Designing a minibinder against maize soluble inorganic pyrophosphatase

The target is soluble inorganic pyrophosphatase from Zea mays, an enzyme that splits pyrophosphate into phosphate.

Target sequence: MSEEDKTAASAEQPKRAPKLNERILSSLSRRSVAAHPWHDLEIGPDAPAVFNVVVEITKGSKVKYELDKKTGLIKVDRVLYSSVVYPHNYGFVPRTLCEDNDPMDVLVLMQEPVVPGSFLRARAIGLMPMIDQGEKDDKIIAVCADDPEYRHYNDISELSPHRLQEIKRFFEDYKKNENKEVAVDAFLPATTAREAIQYSMDLYAQYILQSLRQ

Starting binder, 94 residues: SLEEIRRLAAEEGASRMLRFVVDEYLYAREHRGRRLAEGFLRRLARAFERERSQKSTPELERNYAEFIRFLELTDLDVRELLEEARRAARRARR

A model of the two together, with the target as the first chain:
């Protein structure tokens, strides 16, 4: 009944598996087995105006995926009880930290859904202030910088009010059947969004420096 | 020079902070570009100045001294970089 005996008993394998790169294995000796997208992906040279986003939740999803901070994998947190779906691709900005000890969250407006774990270049166009169960949980509103239909937007004021209301309603409602309260405030301009991203970059840098002093 | 930077991080007694910062800078410099590598150092300078303006400890000051020694081996204008970081730290407190 030993698990160890099962692994020793079977030697049947395909002729050979692809070999791992010895240099890559050596360079990861001080890191997780897999790249950690929060810590290992650079934010980009033009942050906070243009920055990388790691997508956690694809546009149209009822599944709430989230970053697993231990492993760096994107894991299923839950399937939403709500009848609504995520209206746009949603994820986080690498190498940022917010007051709630999570990376900065971003809703990315673009034409198509992308798979969880993908990363893309985004440009901030606004900030959506939000209180989630009494805690500040602001979201960056951005466009995909490489999407020709969206890359021309520079500020949230350029979006139709109807689109903004749909985003607002989703966040106010998506936890309602879970008996959790979310309040969304008025959208703020791109300049405020860039300042929030910069602040989250500064908090991340401080966190790293403090952690390394032990 | 890059050789001097590598030697600084390899010295016995180099802190974990210095080794990390040098590793990240050299990797970014080699694989991502000078602008990204220098931007990383500017963000660290801001973080140091922010923390120092709020509360300074002997450990923080030792790390800061090491960071300054490293910066002096780069092509960056250390004085200008630190002045900018101090200005940014003051604005964040307002």

The site has two main parts. A helix near the target's C-terminus offers hydrophobic M201, I208, L209 and L212 among polar or charged D202, Q206, Q210 and R213. Beside it lies a patch, mostly loops, that includes R30, R31, E42, P45, D46 and R95. The binder meets the site with its second, third and fourth helices.

Every structure and binding effect described here is computed, and none is measured. Each trial alters the running best, initially the starting binder, and is compared with it.

Trial 1. If F20->L and R32->Y go into the binder, is the complex more or less stable? Result: About equally stable, by prediction. In helix 2, leucine 20 keeps the phenylalanine's contact with target L212 but misses I208. Tyrosine 32 gives up a salt bridge to target E42 and only grazes V33. New contacts, such as binder M17 against target L212, may compensate. Neither change is kept.

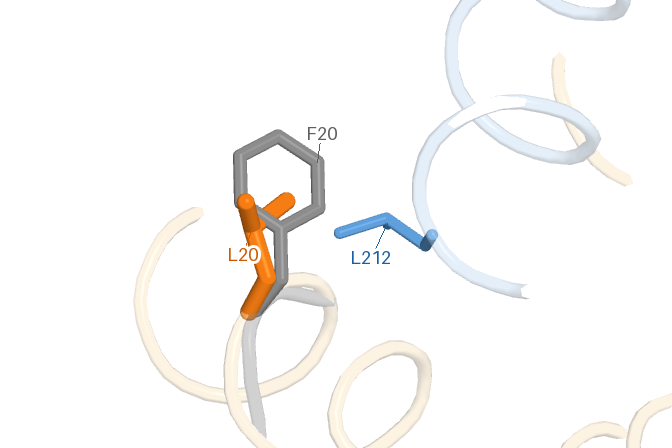
F20->L near target L212, with the old binder laid onto the new pose; in close-ups the old side chain is gray, the new one orange and target residues blue. In every panel, a dashed line is a polar contact in that particular model; the text counts only contacts that most of the models share.

Trial 2. Does L36->Q make this a better binder? Result: Yes, it is predicted to. The helix 3 leucine lies against target E42, G44 and P45, and glutamine stays against E42 and P45. An amide plausibly suits this acidic loop and its backbone better than a purely hydrophobic side chain does. The change enters the running best.

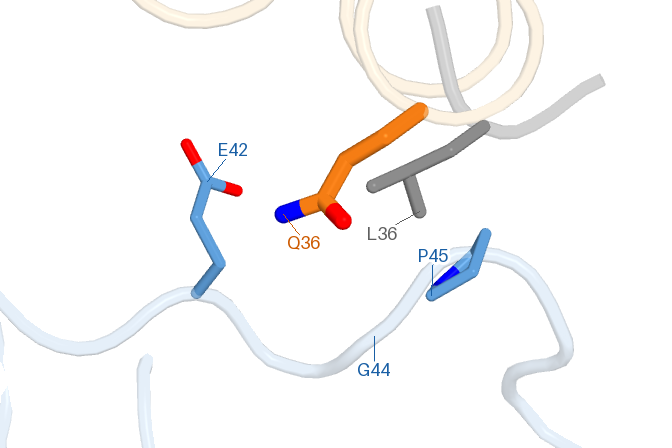
L36->Q with target E42, G44 and P45.

Trial 3. What happens to binding when the binder carries R32->K and Q36->K? Result: Predicted binding deteriorates sharply. Beforehand, binder R32 brushes target E42, while Q36 rests on target E42 and P45. Lysines might seem natural partners for an acidic loop, yet this variant cannot be placed reliably on the target. That leaves no new contacts to explain the drop, and neither change can be blamed alone. Both are discarded.

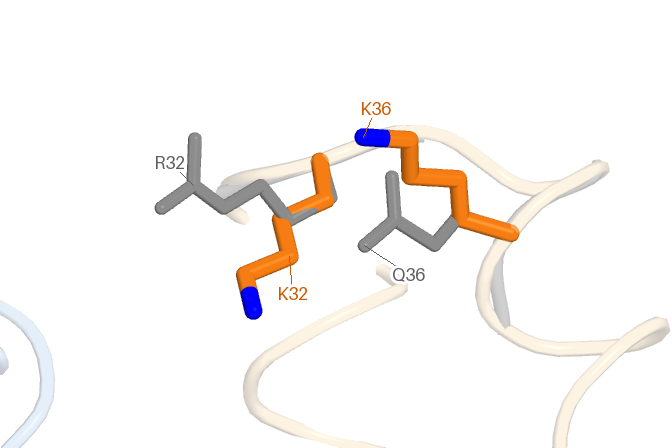
Q36->K and R32->K, with the old binder laid onto the new pose and no target residue near enough to draw.

Trial 4. What do E24->D and R35->Y do to binding? Result: They impair modelled binding. In helix 2, the shorter acid retains a salt bridge to target R95. In helix 3, tyrosine still touches target P45 and hydrogen-bonds to its backbone, but the arginine's salt bridge to target D46 is gone. That loss is a plausible cause, though the pair does not isolate it. The running best stands.

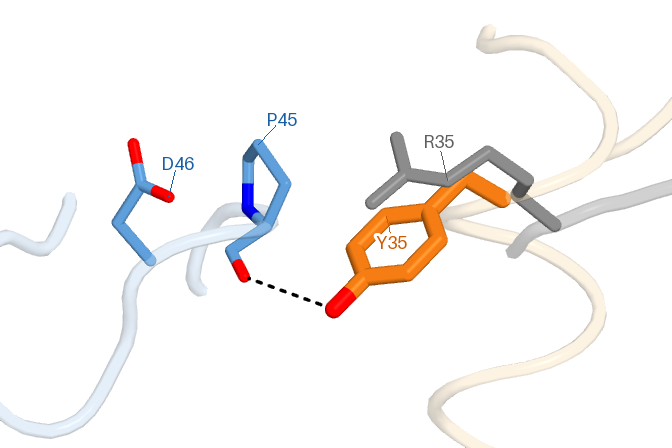
R35->Y with target P45 and D46.

Trial 5. Can we order Y27->N and L60->Q without worrying about losing binding? Result: As far as prediction goes, yes; binding should hold steady. Tyrosine 27, in helix 2, only skims target R30 and R31, so little seems lost when asparagine finds no lasting partner. In helix 4, glutamine 60 leans on target R213 as leucine does. Neither change is carried forward.

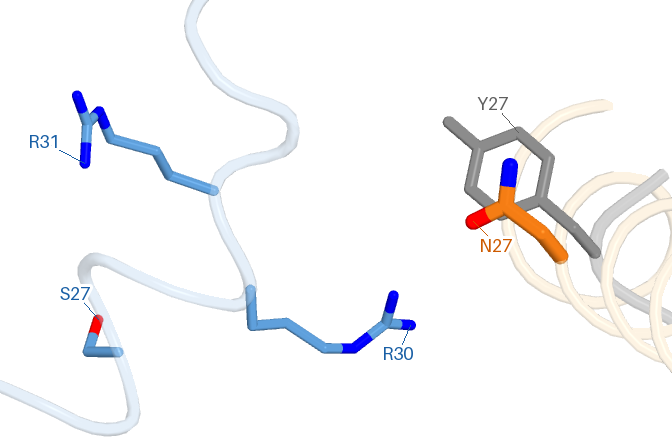
Y27->N with target S27, R30 and R31.

Trial 6. Is R43->E predicted to strengthen or weaken binding? Result: Predicted to weaken it. Both side chains reach from helix 3 to target M201, and glutamate adds a hydrogen bond to target Q198. However, it also brings a negative charge close to target D202, and that repulsion probably outweighs the new bond. The change is dropped.

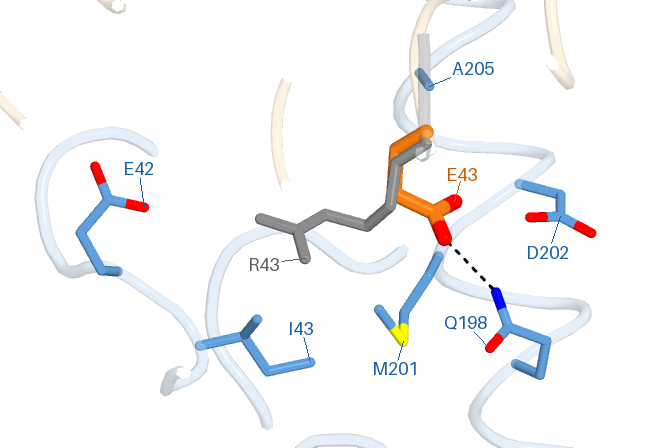
R43->E with target residues including Q198, M201 and D202.

Trial 7. If E51->Q goes into the binder, is the complex more or less stable? Result: Far less stable, as computed. From helix 3, the glutamate hydrogen-bonds to target Q210 and forms a salt bridge with target R213. With glutamine, no trustworthy bound arrangement emerges. Since the change removes the charge while nearly preserving shape, we can infer that the charge matters greatly. The running best keeps E51.

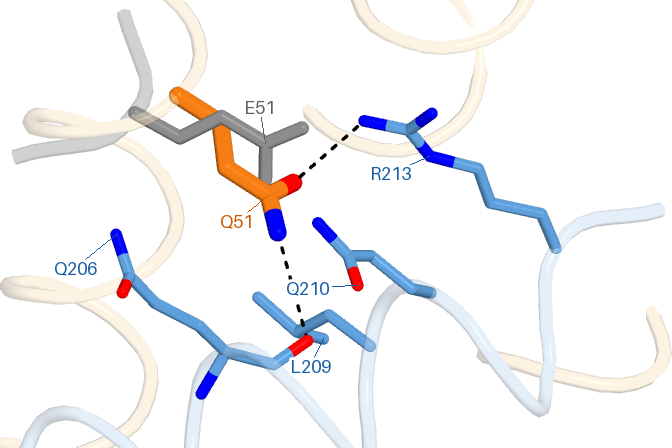
E51->Q with target Q206, L209, Q210 and R213.

Trial 8. Does D23->W make this a better binder? Result: No, the prediction is for a worse one. The helix 2 aspartate pairs with the charge of target R30, whereas tryptophan lies against target S27 and R30. Binder R16 also picks up target N21 and L25. The bulky ring may fit poorly on this polar surface, a cost distinct from losing the salt bridge. The change is not kept.

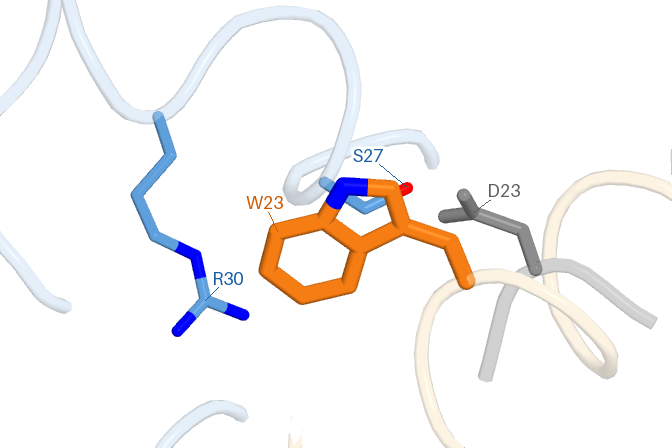
D23->W with target S27 and R30.

Trial 9. What happens to binding when the binder carries R35->E? Result: Binding is expected to deteriorate greatly. Arginine rests on target P45 and forms a salt bridge with D46, while glutamate holds no stable contact. Reversing the charge probably turns attraction to this acidic loop into repulsion, which fits the milder loss in trial 4, where this position is neutral. Binder R35 stays.

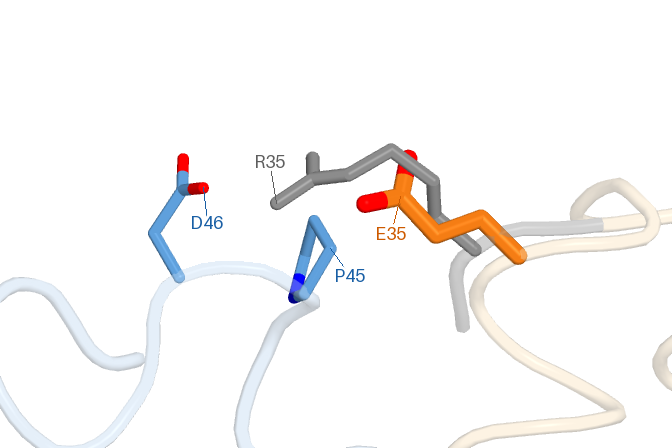
R35->E with target P45 and D46.

Trial 10. What does R43->T do to binding? Result: It slightly enhances predicted binding. Threonine preserves the contact with target M201. Further along helix 3, binder R46 now presses on target D202, binder E51 touches target Q206, and binder Q54 hydrogen-bonds to that same glutamine. A compact, uncharged residue may let the helix settle a little better, without the repulsion suspected for glutamate. The change joins L36->Q in the running best.

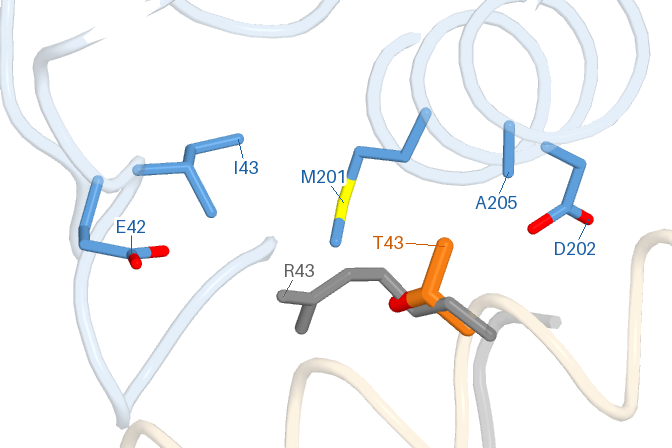
R43->T with target residues including M201, D202 and A205.

Trial 11. Can we order G39->L and A47->G without worrying about losing binding? Result: Yes, binding is predicted to improve. Both sit in helix 3. Glycine 39 has no consistent partner, but leucine spans target P45 and M201, linking the two parts of the site. Alanine 47 sits against target A205 and Q206, whereas glycine makes only faint contacts there. The added hydrophobic packing is the likelier benefit, though neither change is tested alone. Both enter the running best.

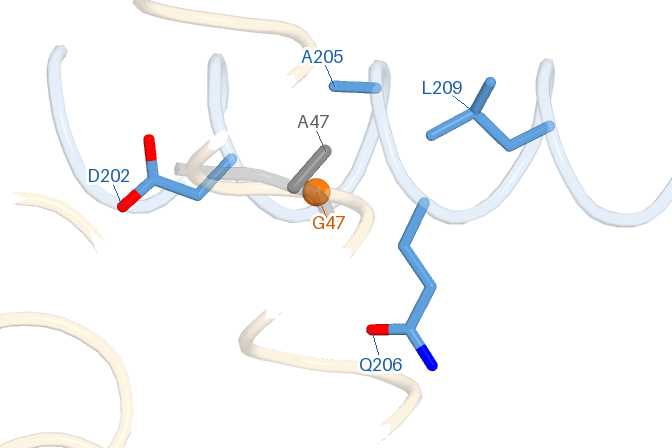
A47->G with target D202, A205, Q206 and L209.

Trial 12. Is the variant with R50->S and E51->P predicted to strengthen or weaken binding? Result: Predicted to weaken it severely. Arginine 50 hydrogen-bonds to target Y199 and Q206 and lies along L203; serine reaches only Q206. Proline 51 loses the glutamate's links to target Q210 and R213 and may also distort helix 3. Trial 7 suggests that losing this glutamate could suffice, so the serine's share is unknown. Both changes are discarded.

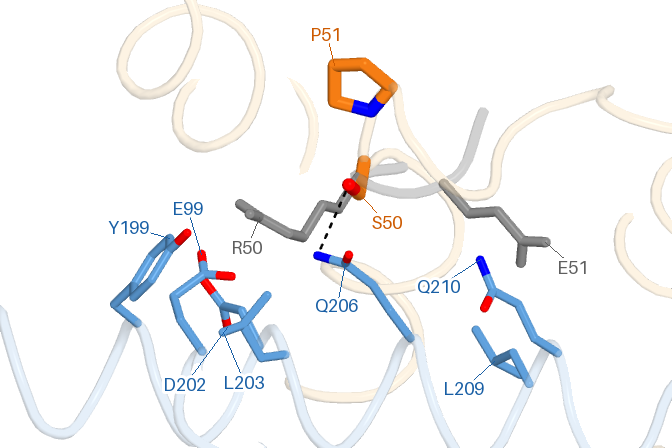
R50->S and E51->P with target residues including Y199, L203, Q206 and Q210.

Trial 13. If H31->Y goes into the binder, is the complex more or less stable? Result: The modelled complex is about equally stable. Neither histidine nor tyrosine at this helix 2 position engages the target consistently, which probably explains the indifference. Binder R16 trades some partners with no evident net effect. The running best is unchanged.

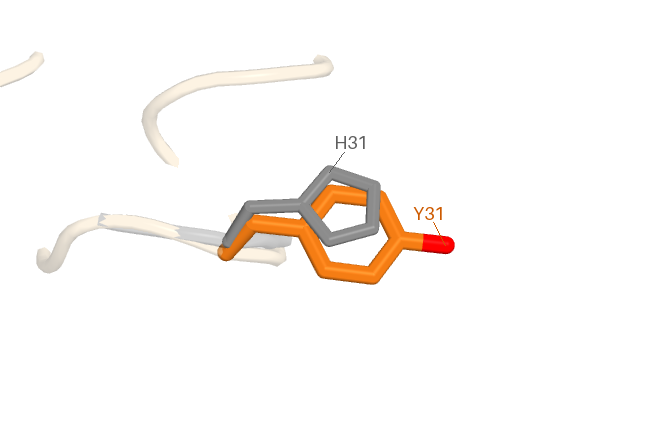
H31->Y, with the old binder laid onto the new pose and no target residue close enough to show.

Trial 14. Does D23->Q make this a better binder? Result: No, it is predicted to be much the same. Glutamine surrenders the salt bridge to target R30 and finds no regular contact in its place. That bridge therefore looks dispensable, and the setback with tryptophan more likely reflects its bulky ring than the missing charge. The change is not adopted.

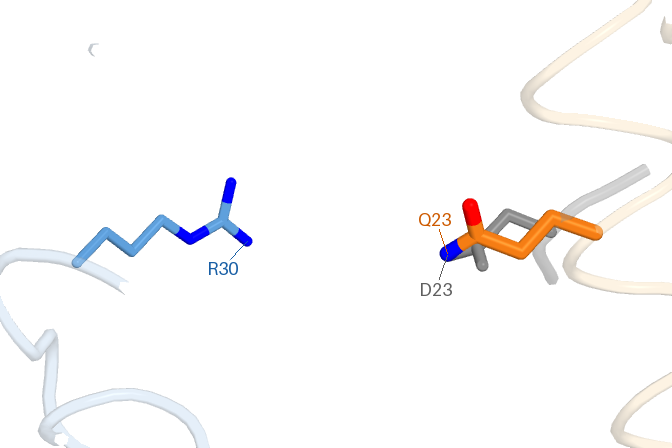
D23->Q with target R30.

Trial 15. What happens to binding when the binder carries L60->I? Result: Computed binding stays about level. Isoleucine, like leucine, rests against target R213 from helix 4. Glutamine does so too in trial 5, which suggests that this contact is undemanding about shape and polarity. The running best retains leucine.

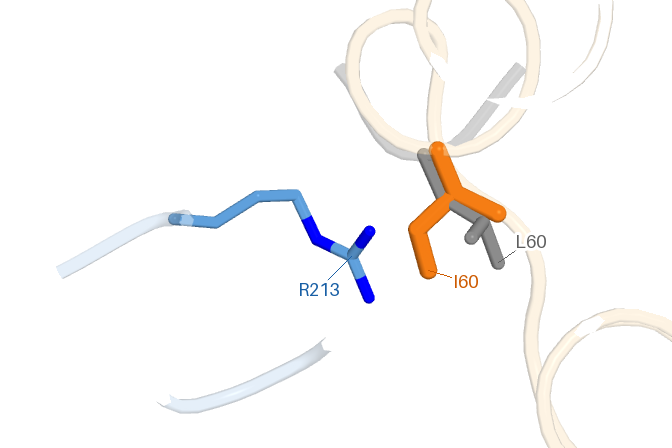
L60->I with target R213.

Trial 16. What does T43->L do to binding? Result: It leaves predicted binding essentially unchanged. Leucine touches target M201 as threonine does, but binder L39, a helical turn away, loses its own contact with that methionine. The two leucines may compete for one small surface, so extra hydrophobic bulk buys nothing. Threonine stays.

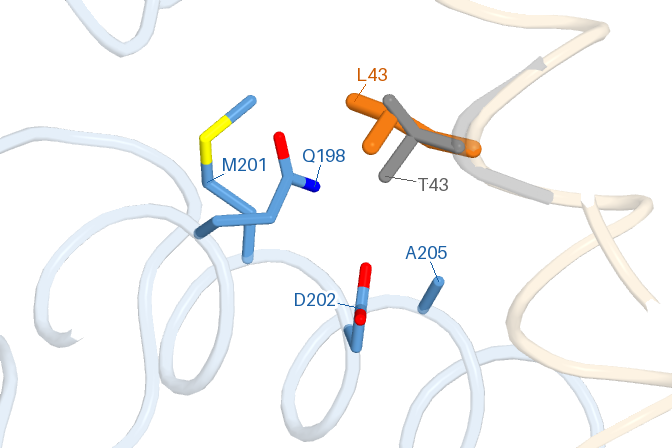
T43->L with target Q198, M201, D202 and A205.

Trial 17. Can we order R32->Y on its own without worrying about losing binding? Result: Yes, predicted binding holds steady. In the running best, this helix 2 arginine lies against target E42 without a salt bridge, and tyrosine supplies similar packing. As in trial 1, a positive charge seems unnecessary here. The change is not carried forward.

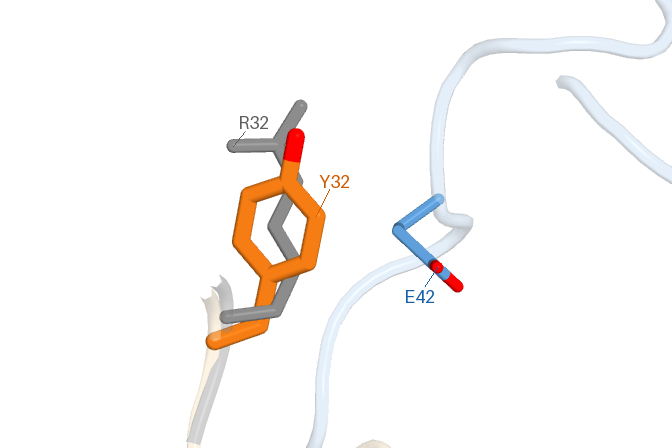
R32->Y with target E42.

Trial 18. Is E59->D predicted to strengthen or weaken binding? Result: Neither; predicted binding stays about the same. The helix 4 glutamate lies against target R213, which the shorter aspartate scarcely reaches. This contact apparently contributes little, in contrast to the salt bridge from binder E51 to the same arginine. The running best stands.

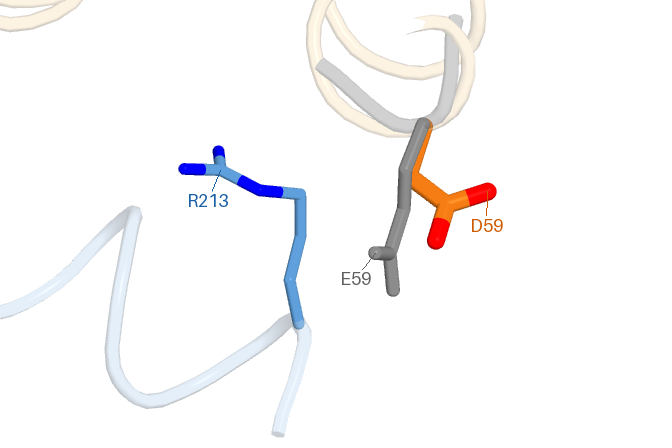
E59->D with target R213.

The best design overall comes from trial 11 and carries L36->Q, G39->L, R43->T and A47->G, all in helix 3. It is predicted to bind far better than the starting binder, and its interface is modelled with confidence.

Final sequence: SLEEIRRLAAEEGASRMLRFVVDEYLYAREHRGRRQAELFLRTLARGFERERSQKSTPELERNYAEFIRFLELTDLDVRELLEEARRAARRARR

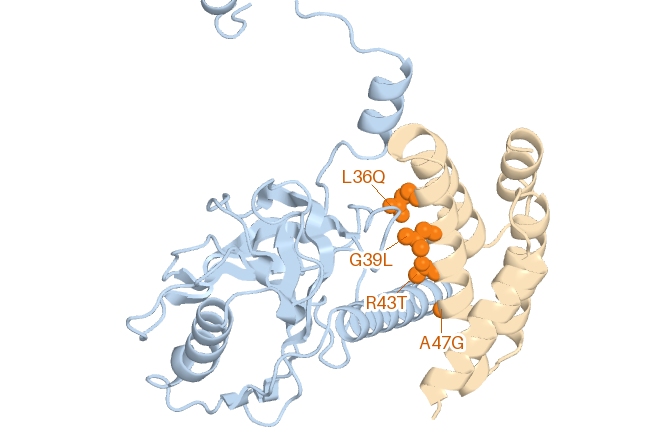
The whole final complex, with the target pale blue, the binder pale orange and side chains that differ from the start as orange spheres.

So what does this target want from a binder? The predictions favor a helix 3 held by complementary charges: arginine at binder position 35 for target D46, and glutamate at 51 for target R213 and Q210. Between them, they favor glutamine at 36 against the target's E42 to P45 loop and an uncharged residue at 43 against target M201. Leucine at 39, spanning target P45 and M201, is favored together with glycine at 47.

The modelled interface also sets binder F20, L44 and F48 against the hydrophobic patch of target I208, L209 and L212, with binder R46 pairing with target D202 and binder R50 bonding to target Y199 and Q206. No trial isolates their contributions. Binder positions 23, 31, 32, 59 and 60 each accept at least one substitution without predicted gain or loss.

The predictions argue against acids at binder positions 35 and 43, removing the charge at 51, tryptophan at 23, and paired lysines at 32 and 36.